# A minibinder against HupH from Bradyrhizobium

The target is HupH, a Bradyrhizobium protein associated with hydrogenase formation, and the chain used here may be just one domain of it.

Target sequence: MVALPDGSLAQIRESVHAGIWRVRIGTEPAHEYVEVGAIPQIVRRAATDLTSTELLIDTPPDGAMNVQPVLAEIRERASVWQFCMNAHVINLTLLPMSVVDLTFLQQSLGNGPVQLMLRGYGACRVQATGTRNVWSVQFFNSTDNIILDTVEVGGVPIVALAADEDFQDSAGRVQEILEAYFT

The site combines the exposed edge of a β-sheet with a largely hydrophobic face of the neighbouring C-terminal helix. The binder has 64 residues, arranged as three helices with a short strand between the first two.

Starting binder: SLKDLTKDVVKEVISALIEEPGKNKVFPLKYDKEVEEYNKELDKEGTEEAQLLKLLAAAAKAQQ

A model of the two together, with the target as the first chain:
Amino acid sequence: MVALPDGSLAQIRESVHAGIWRVRIGTEPAHEYVEVGAIPQIVRRAATDLTSTELLIDTPPDGAMNVQPVLAEIRERASVWQFCMNAHVINLTLLPMSVVDLTFLQQSLGNGPVQLMLRGYGACRVQATGTRNVWSVQFFNSTDNIILDTVEVGGVPIVALAADEDFQDSAGRVQEILEAYFT
Amino acid sequence: SLKDLTKDVVKEVISALIEEPGKNKVFPLKYDKEVEEYNKELDKEGTEEAQLLKLLAAAAKAQQ
């Protein structure tokens, strides 16, 4: 799910072949296409155009005892991050974060325009926050419990991107489909 | 599934995966002028972005 600047919504599904995406924009009219690439370009555009460069840190409520240093670290890393830099990852699972801390963190970062659910060796949720270059990346076990909860400062998280190796593998599999179904 | 695509589109998908993997390309499921114009825009942007990425990666490697 991606929100677009014109207020329309895009639905994105990666095919079983990495690097091949099915995109549907809107409902009436709907625009449907297949996109080849590391990720649909509308994901990058939305994450740039519909996010704030400022992270405002309000006074935390009672019980949010550990969130301020995390927000300060996120803001500092986002302020110096530039294209081609490695992402900075904060592992929330390893921190003494209460439910109140995590709730305040999410509220401070805000809701962003991108929500992706990835499949592979378990479910992974990638969400753009309302803060530019700040992403939530969460991994789940088979019973839908979070086993790894991270905040990532950078561009689109690499876990969501099809890699160059995946493109070659997908090309080979699609070539087999071409030969099987269209010959 | 890719079965709802034409043979020619499937061939173009394969070419896009192999020839310019740093560049996004779109293939409408039916005729759609807006999607075709978007594809042209992506083609232009992808070429410029790919060149910039190569330059920045080379600069970063030289600094290490």
């Amino acid at each position: 799910m991606v929100a677009l600047p014109d207020g329309s919504l895009a639905q994105i599904r990666e095919s079983v072949h990495a690097g091949i995406w099915r995109v549907r924009i809107g409902t009436e009219p709907a625009h449907e296409y297949v996109e080849v690439g590391a990720i649909p370009q509308i994901v990058r555009r939305a994450a740039t155009d519909l996010t704030s460069t400022e992270l405002l840190i309000d006074t935390p409520p009672d019980g949010a005892m550990n969130v301020q240093p995390v927000l300060a670290e996120i803001r500092e890393r986002a302020s110096v991050w530039q294209f081609c830099m490695n992402a900075h990852v904060i592992n929330l699972t390893l921190l003494p974060m209460s439910v109140v801390d995590l709730t305040f963190l999410q509220q401070s970062l805000g809701n962003g325009p991108v929500q992706l659910m990835l499949r592979g060796y378990g479910a992974c949720r990638v969400q753009a926050t309302g803060t530019r270059n700040v992403w939530s990346v969460q991994f789940f076990n088979s019973t839908d419990n979070i086993i790894l909860d991270t905040v990532e400062v950078g561009g689109v998280p690499i876990v969501a991107l099809a890699a160059d190796e995946d493109f070659q593998d997908s090309a080979g599999r699609v070539q087999e489909i071409l030969e099987a179904y269209f010959t | 599934s890719l079965k709802d695509l034409t043979k020619d589109v499937v061939k173009e998908v394969i070419s896009a995966l192999i020839e310019e993997p740093g560049k996004n390309k779109v293939f409408p499921l039916k005729y759609d002028k807006e999607v075709e114009e978007y594809n042209k825009e992506l083609d232009k942007e992808g070429t410029e972005e790919a060149q910039l990425l190569k330059l920045l990666a080379a600069a970063a490697k030289a600094q290490q």

All structures and binding effects here are model predictions, and experiments might show something different.

At the start, binder helix 1 lies along the target's C-terminal helix, from F167 to F182. The binder's strand and the loop after it pair with the sheet edge through backbone hydrogen bonds to target E32, V34 and V36. Binder helix 2 sits near target Y33 and R45, and helix 3 reaches target F83 and C84. Each variant is made from the best design so far, the incumbent, and judged against it.

## The strand and its flanking helices

Together, K25->R in the strand and E49->P and Q63->N in helix 3 leave the design a far stronger predicted binder. Binder R25 keeps the backbone hydrogen bond to target V36. Binder P49 rests against target R45, where the glutamate only grazed target Q41, and binder N63 makes a new hydrogen bond to the backbone of target G7. Packing also grows around the strand, with binder N24, F27 and L29 meeting target Q41, V34 and Y33 respectively, while helix 2 gives up contacts, including a salt bridge from binder E41 to target R45. No single swap can take the credit, and all three are carried forward.

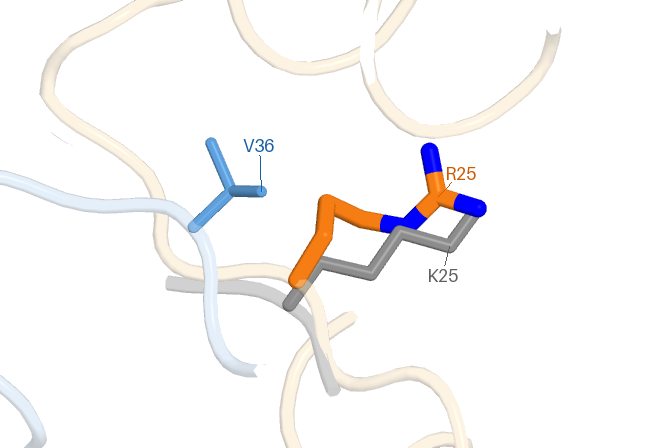
The K25->R swap beside target V36, with the old side chain in gray, the new one in orange and the target in blue. Each close-up shows one of several predicted models, with close polar atoms joined by dashes; a bond that most other predictions lack is treated as absent in the text.

K7->R, in helix 1, is predicted to destabilize the complex severely. The lysine lies against target L178 and F182, whereas the arginine variant cannot be placed on the target with confidence. The contacts do not explain so large an effect from a swap that keeps the charge, and the incumbent stays.

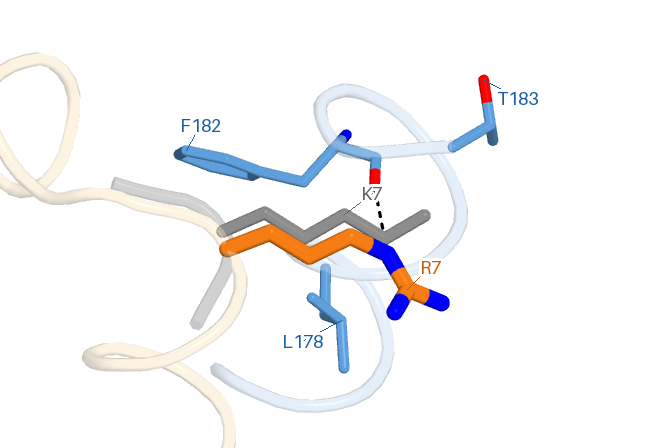
The K7->R swap with target L178, F182 and T183.

In the V26->M variant, the modelled interaction is strengthened. Both side chains reach from the strand to target Y33 and E35. Methionine is longer and unbranched, so it may settle more easily over the ring and the glutamate's aliphatic stem. That is only an inference, since no new contact appears: binder V13 and F27 actually lose target V36, and binder Y38 loses target Y33. M26 joins the incumbent.

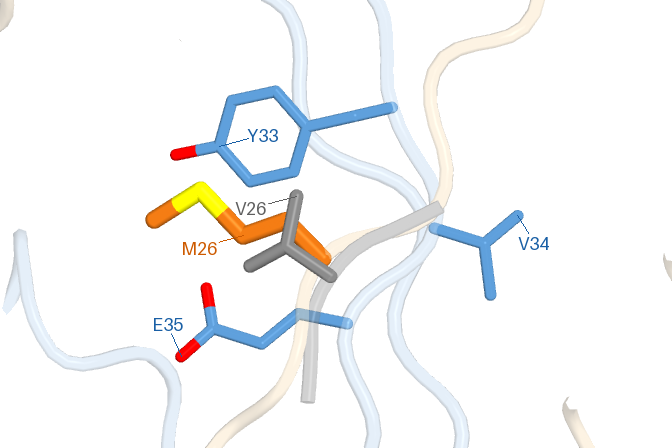
The V26->M swap with target Y33, V34 and E35.

## The helical faces

L2->I, at the start of helix 1, leaves an about equally good binder in the prediction. The leucine touches target H17 and V174, while the isoleucine meets target I20, and binder N63 adds a hydrogen bond to the backbone of target S8. This looks like an even trade between neighbouring patches, and the swap is not kept.

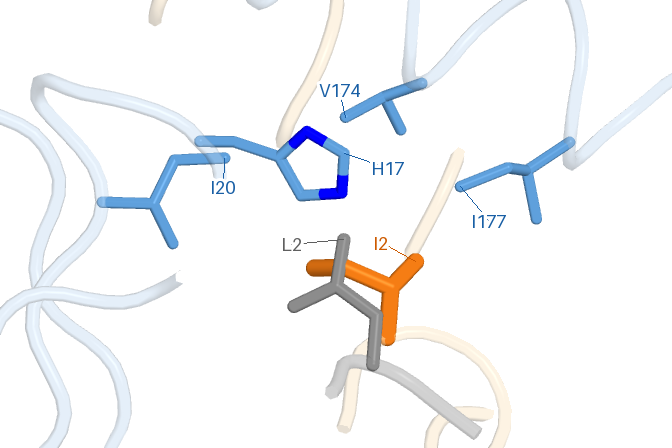
The L2->I swap with target H17, I20, V174 and I177.

The computed outcome of L52->R, in helix 3, is a less stable complex. The leucine sits among target Q41, I42 and R45. With arginine the binder shifts, putting the new side chain against target F83, and binder F27 regains target V36. A positive charge is plausibly unwelcome between a hydrophobic isoleucine and another arginine, and the incumbent keeps L52.

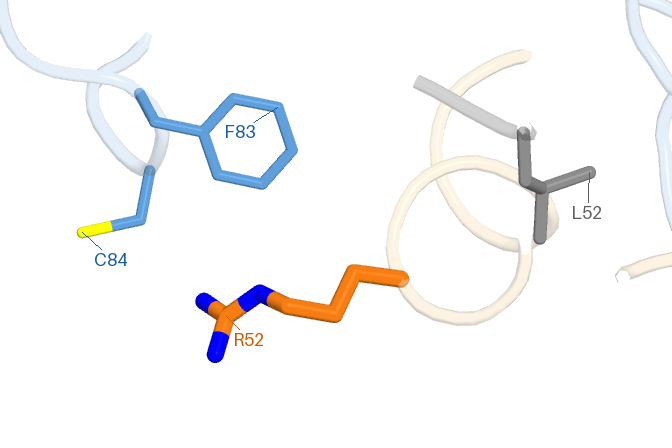
The L52->R swap near target F83 and C84, with the old binder laid onto the new pose.

In the D4->W variant, the predicted interaction is greatly weakened. This helix 1 aspartate forms a salt bridge with target R22. Tryptophan instead leans on target R22 and V34, and the binder moves, again bringing its F27 onto target V36. The new packing apparently cannot pay for the lost charge pair or the room the ring needs, and the variant is dropped.

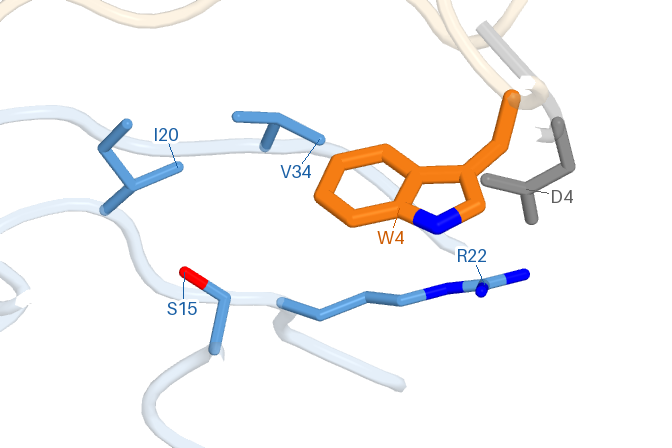
The D4->W swap with target S15, I20, R22 and V34.

V13->W, further along helix 1, leaves a much weaker binder in the model. The valine fits against target I20, but the tryptophan lands on target V34 in a displaced pose. Binder F27 recovers target V36 here too, so that contact alone is no sign of improvement. The space between helix and sheet is probably too tight for an indole, and V13 stays.

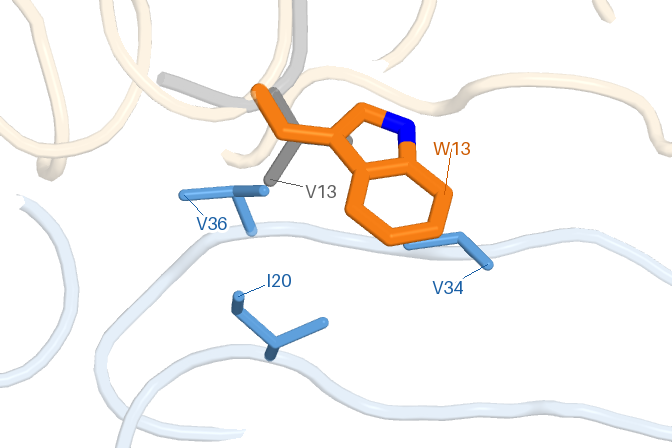
The V13->W swap with target I20, V34 and V36.

K7->R, now tried on the incumbent carrying M26, is predicted to stabilize the complex. Like lysine, arginine lays its long stem across target L178 and F182. The gains lie elsewhere: binder F27 packs against target V36, binder Y31 hydrogen-bonds to target R22, and binder E45 hydrogen-bonds to target Y181. This variant differs from the earlier arginine variant only at binder position 26, so the effect seems to depend on context, though the reversal may also reflect uncertainty in the modelling. R7 is carried forward.

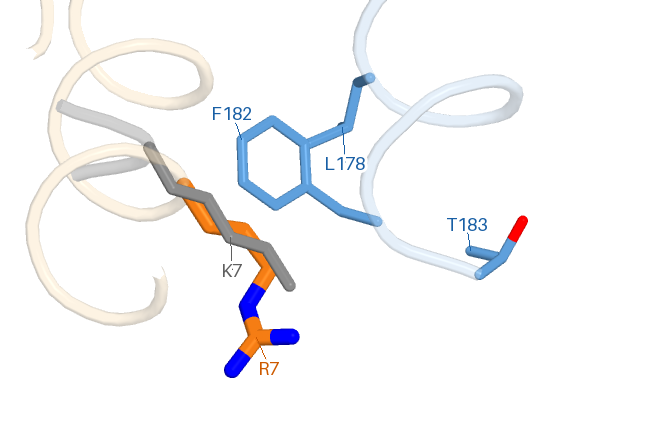
The K7->R swap beside target L178, F182 and T183.

## The end of helix 1, the loop and the sheet edge

In the L17->G variant, the computed interaction is weakened. Near the end of helix 1, the leucine fills a pocket between sheet and helix, lined by target I20, V36, F167, S170 and A171. Glycine merely brushes target V36 and F167, and binder P21 loses its hold on that phenylalanine. An emptied pocket is the likely cost, perhaps with some fraying of the helix. The leucine is retained.

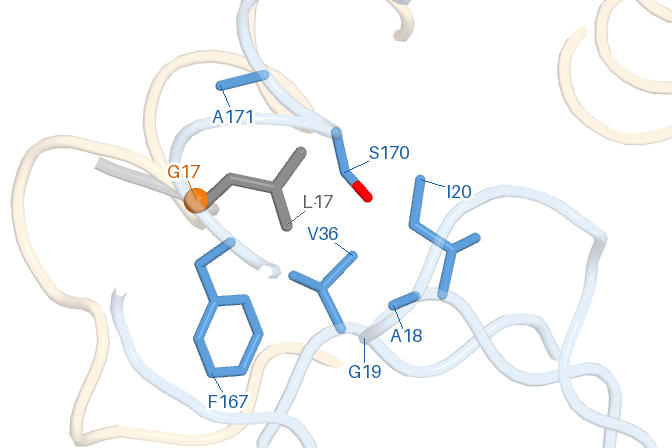
The L17->G swap with target I20, V36, F167, S170 and A171.

N24->V, in the loop before the strand, leaves a far weaker predicted binder. The asparagine hydrogen-bonds to target E35 and the backbone of target I39, and also touches target Q41. Valine's side chain can make no hydrogen bonds, which may be why the variant finds no reliable binding position. It is set aside.

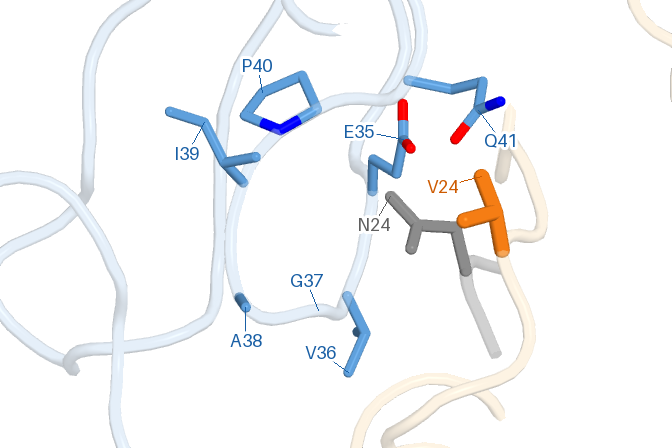
The N24->V swap with the target segment from E35 to Q41.

Combining K3->E, L17->P and M26->V is expected to destabilize the complex severely. In the incumbent, binder K3 touches target F182, binder L17 fills the pocket, and binder M26 covers target Y33 and E35; the variant has no dependable pose to compare. Proline is a natural suspect because it interrupts helical hydrogen bonding, but the return to valine also undoes an earlier gain, and the charge reversal is untested alone. None is kept.

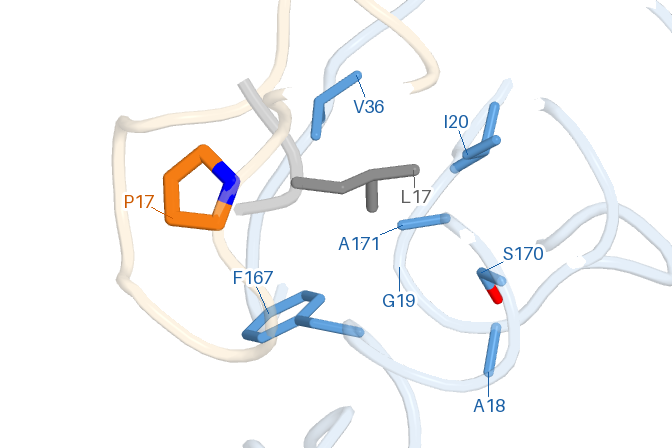
The L17->P swap near target I20, V36, F167, S170 and A171, with the variant laid onto the earlier design's pose.

In the variant with R7->A, A16->R and L29->K, the modelled interaction is greatly weakened. Again no convincing arrangement emerges. The swaps remove the long side chain over target L178 and F182, put a bulky charge where alanine meets target V36, and replace the leucine lying on target E32, Y33 and V34 with a charged residue. Any of these could hurt, and the incumbent stands.

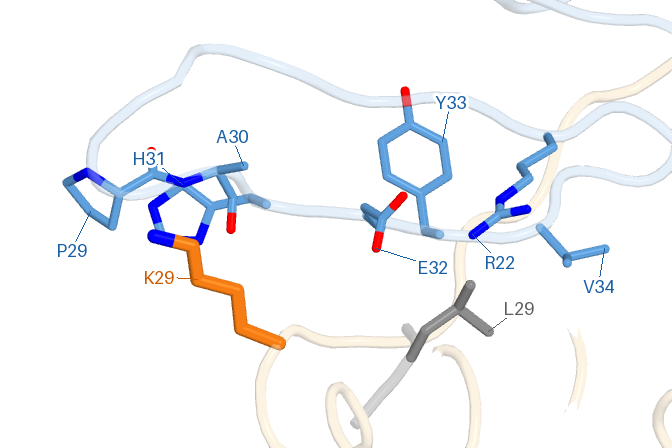
The L29->K swap near target R22, E32, Y33 and V34, with the variant laid onto the earlier design's pose.

M26->I, in the strand, leaves a much weaker binder by prediction. Isoleucine still touches target Y33 and E35, but the binder slips: its F27 leaves target V34, and its K3 and T6 leave target F182. New contacts from binder S1 to target R22, and from binder L2 to target H17 and V174, do not compensate. Valine and isoleucine both branch at the β-carbon and both trail methionine, which suggests that flexibility or reach matters more here than a preference for strands. M26 stays.

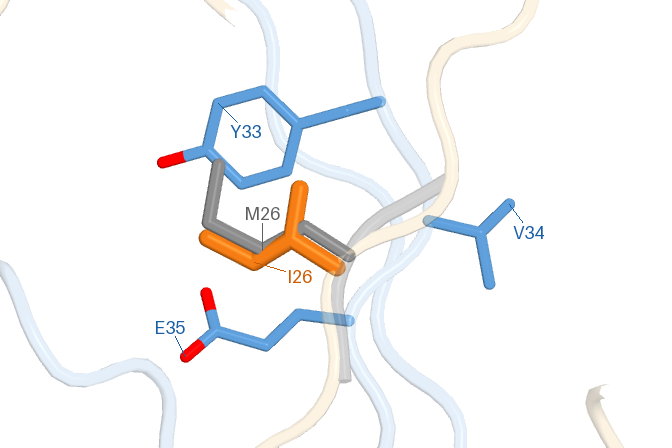
The M26->I swap with target Y33, V34 and E35.

## Around the rim of the site

The predicted outcome of K3->V, early in helix 1, is a far less stable complex. The lysine rests on target F182, while valine finds no lasting partner. The binder shifts, so that its T6 loses target F182 and its L29 loses target Y33 and V34, although binder L2, D4 and L5 pick up target V174, R22 and V34 respectively. A β-branched residue may suit neither the helix nor the approach to the target's ring, and the swap is discarded.

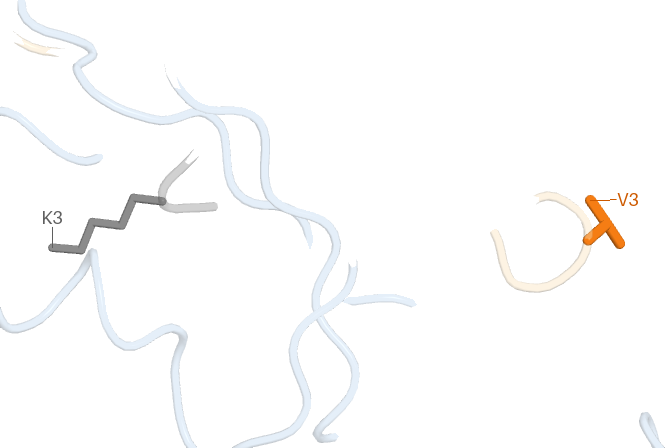
The K3->V swap, with the old binder laid onto the new pose and no target residue near enough to draw.

In the L55->W variant, the computed interaction is essentially preserved. In this incumbent, helix 3 lies by the target's sheet, with the leucine against target R22 and V34. Tryptophan keeps both and extends to target R13 and S15, while binder L56 gains target V34. There seems to be room for a large ring, but covering these polar residues brings no clear benefit, and L55 remains.

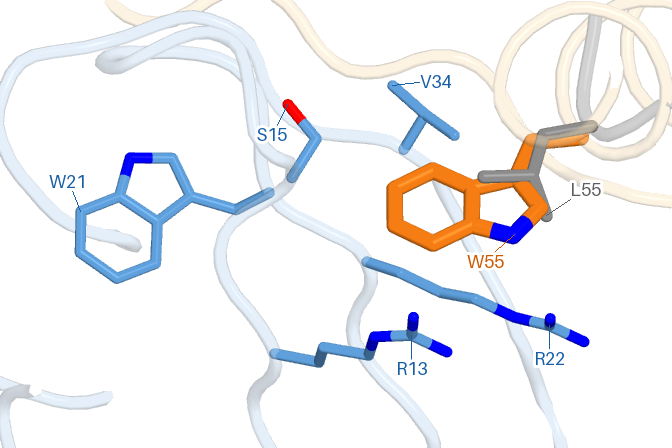
The L55->W swap with target R13, S15, W21, R22 and V34.

K3->N leaves a predicted binder about as good as the incumbent. Asparagine maintains the helix 1 contact with target F182, though binder Y31 loses its hydrogen bond to target R22. Set beside the valine result, this suggests that keeping the contact matters more than the positive charge. The incumbent is unchanged.

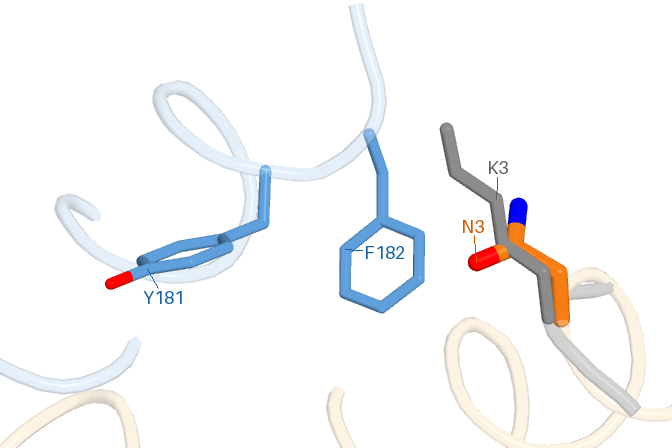
The K3->N swap with target Y181 and F182.

Together, N24->D, L29->V and L53->V destabilize the modelled complex. Binder D24 hydrogen-bonds to target Q41, but gives up the asparagine's bonds to target E35 and I39 and brings a negative charge close to that glutamate. Binder V29 keeps its backbone pairing with target E32 yet no longer reaches target Y33 or V34. In helix 3, binder V53 holds target Y181 and F182 but loses target I177. Elsewhere, binder L42 and L52 gain target Y181 and I177 respectively, and binder F27 loses target V36. Repulsion and thinner packing are both plausible causes that cannot be separated here, and none of the swaps is kept.

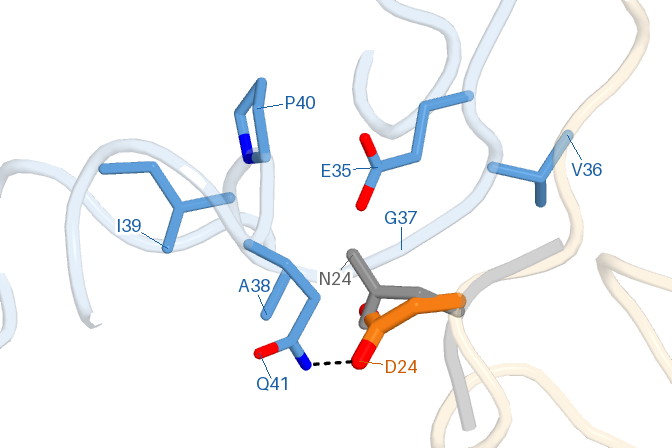
The N24->D swap with the target segment from E35 to Q41.

In the E48->D variant, the predicted interaction is greatly weakened. The helix 3 glutamate touches target V16, whereas the shorter aspartate has no consistent contact. The binder moves, its K3 and T6 leaving target F182 and its L29 leaving target Y33, while its S1 and D4 engage target R22. Since the charge is the same, lost reach or aspartate's poorer fit in a helix is the likelier cause. E48 stays.

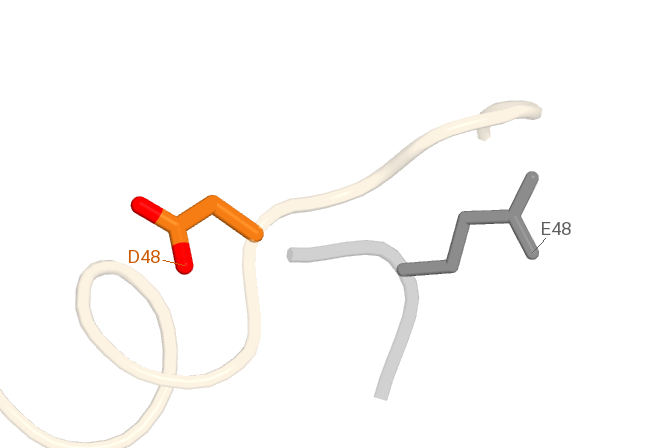
The E48->D swap, with the old binder laid onto the new pose and no target residue near enough to draw.

## The interface as a whole

The best design carries K7->R, K25->R, V26->M, E49->P and Q63->N. It is predicted to bind far better than the starting design, and its interface is modelled with confidence.

Final binder: SLKDLTRDVVKEVISALIEEPGKNRMFPLKYDKEVEEYNKELDKEGTEPAQLLKLLAAAAKANQ

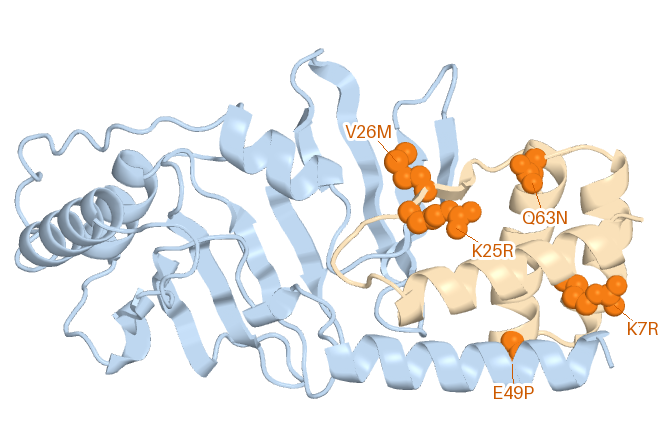
The whole final complex, with the target in pale blue, the binder in pale orange and the side chains that differ from the start as orange spheres.

The predictions favor a binder that holds the sheet edge and the C-terminal helix together. Along the edge, binder positions 25, 27 and 29 pair through their backbones with target V36, V34 and E32. The preferred side chains nearby are a neutral, hydrogen-bonding asparagine at binder position 24, a flexible methionine at 26 and, less certainly, a leucine at 29.

On binder helix 1, they favor a compact residue at 13 and a pocket-filling leucine at 17, with V10 and I14 covering target L178. Binder positions 3, 6 and 7 gather around target F182. Lysine or asparagine serves at 3, and arginine helps at 7, though only in the background containing M26.

Binder helix 3 ends up with P49 and L53 against target I177 and Y181, prefers glutamate to aspartate at 48, and accepts leucine or tryptophan at 55. Its partners change between incumbents, so its placement deserves more caution than the strand's.

The changes the predictions argue against in the binder are β-branched residues at 3 and 26, tryptophan at 4 or 13, an emptied pocket at 17, arginine at 52, and any loss of the asparagine's hydrogen bonds at 24.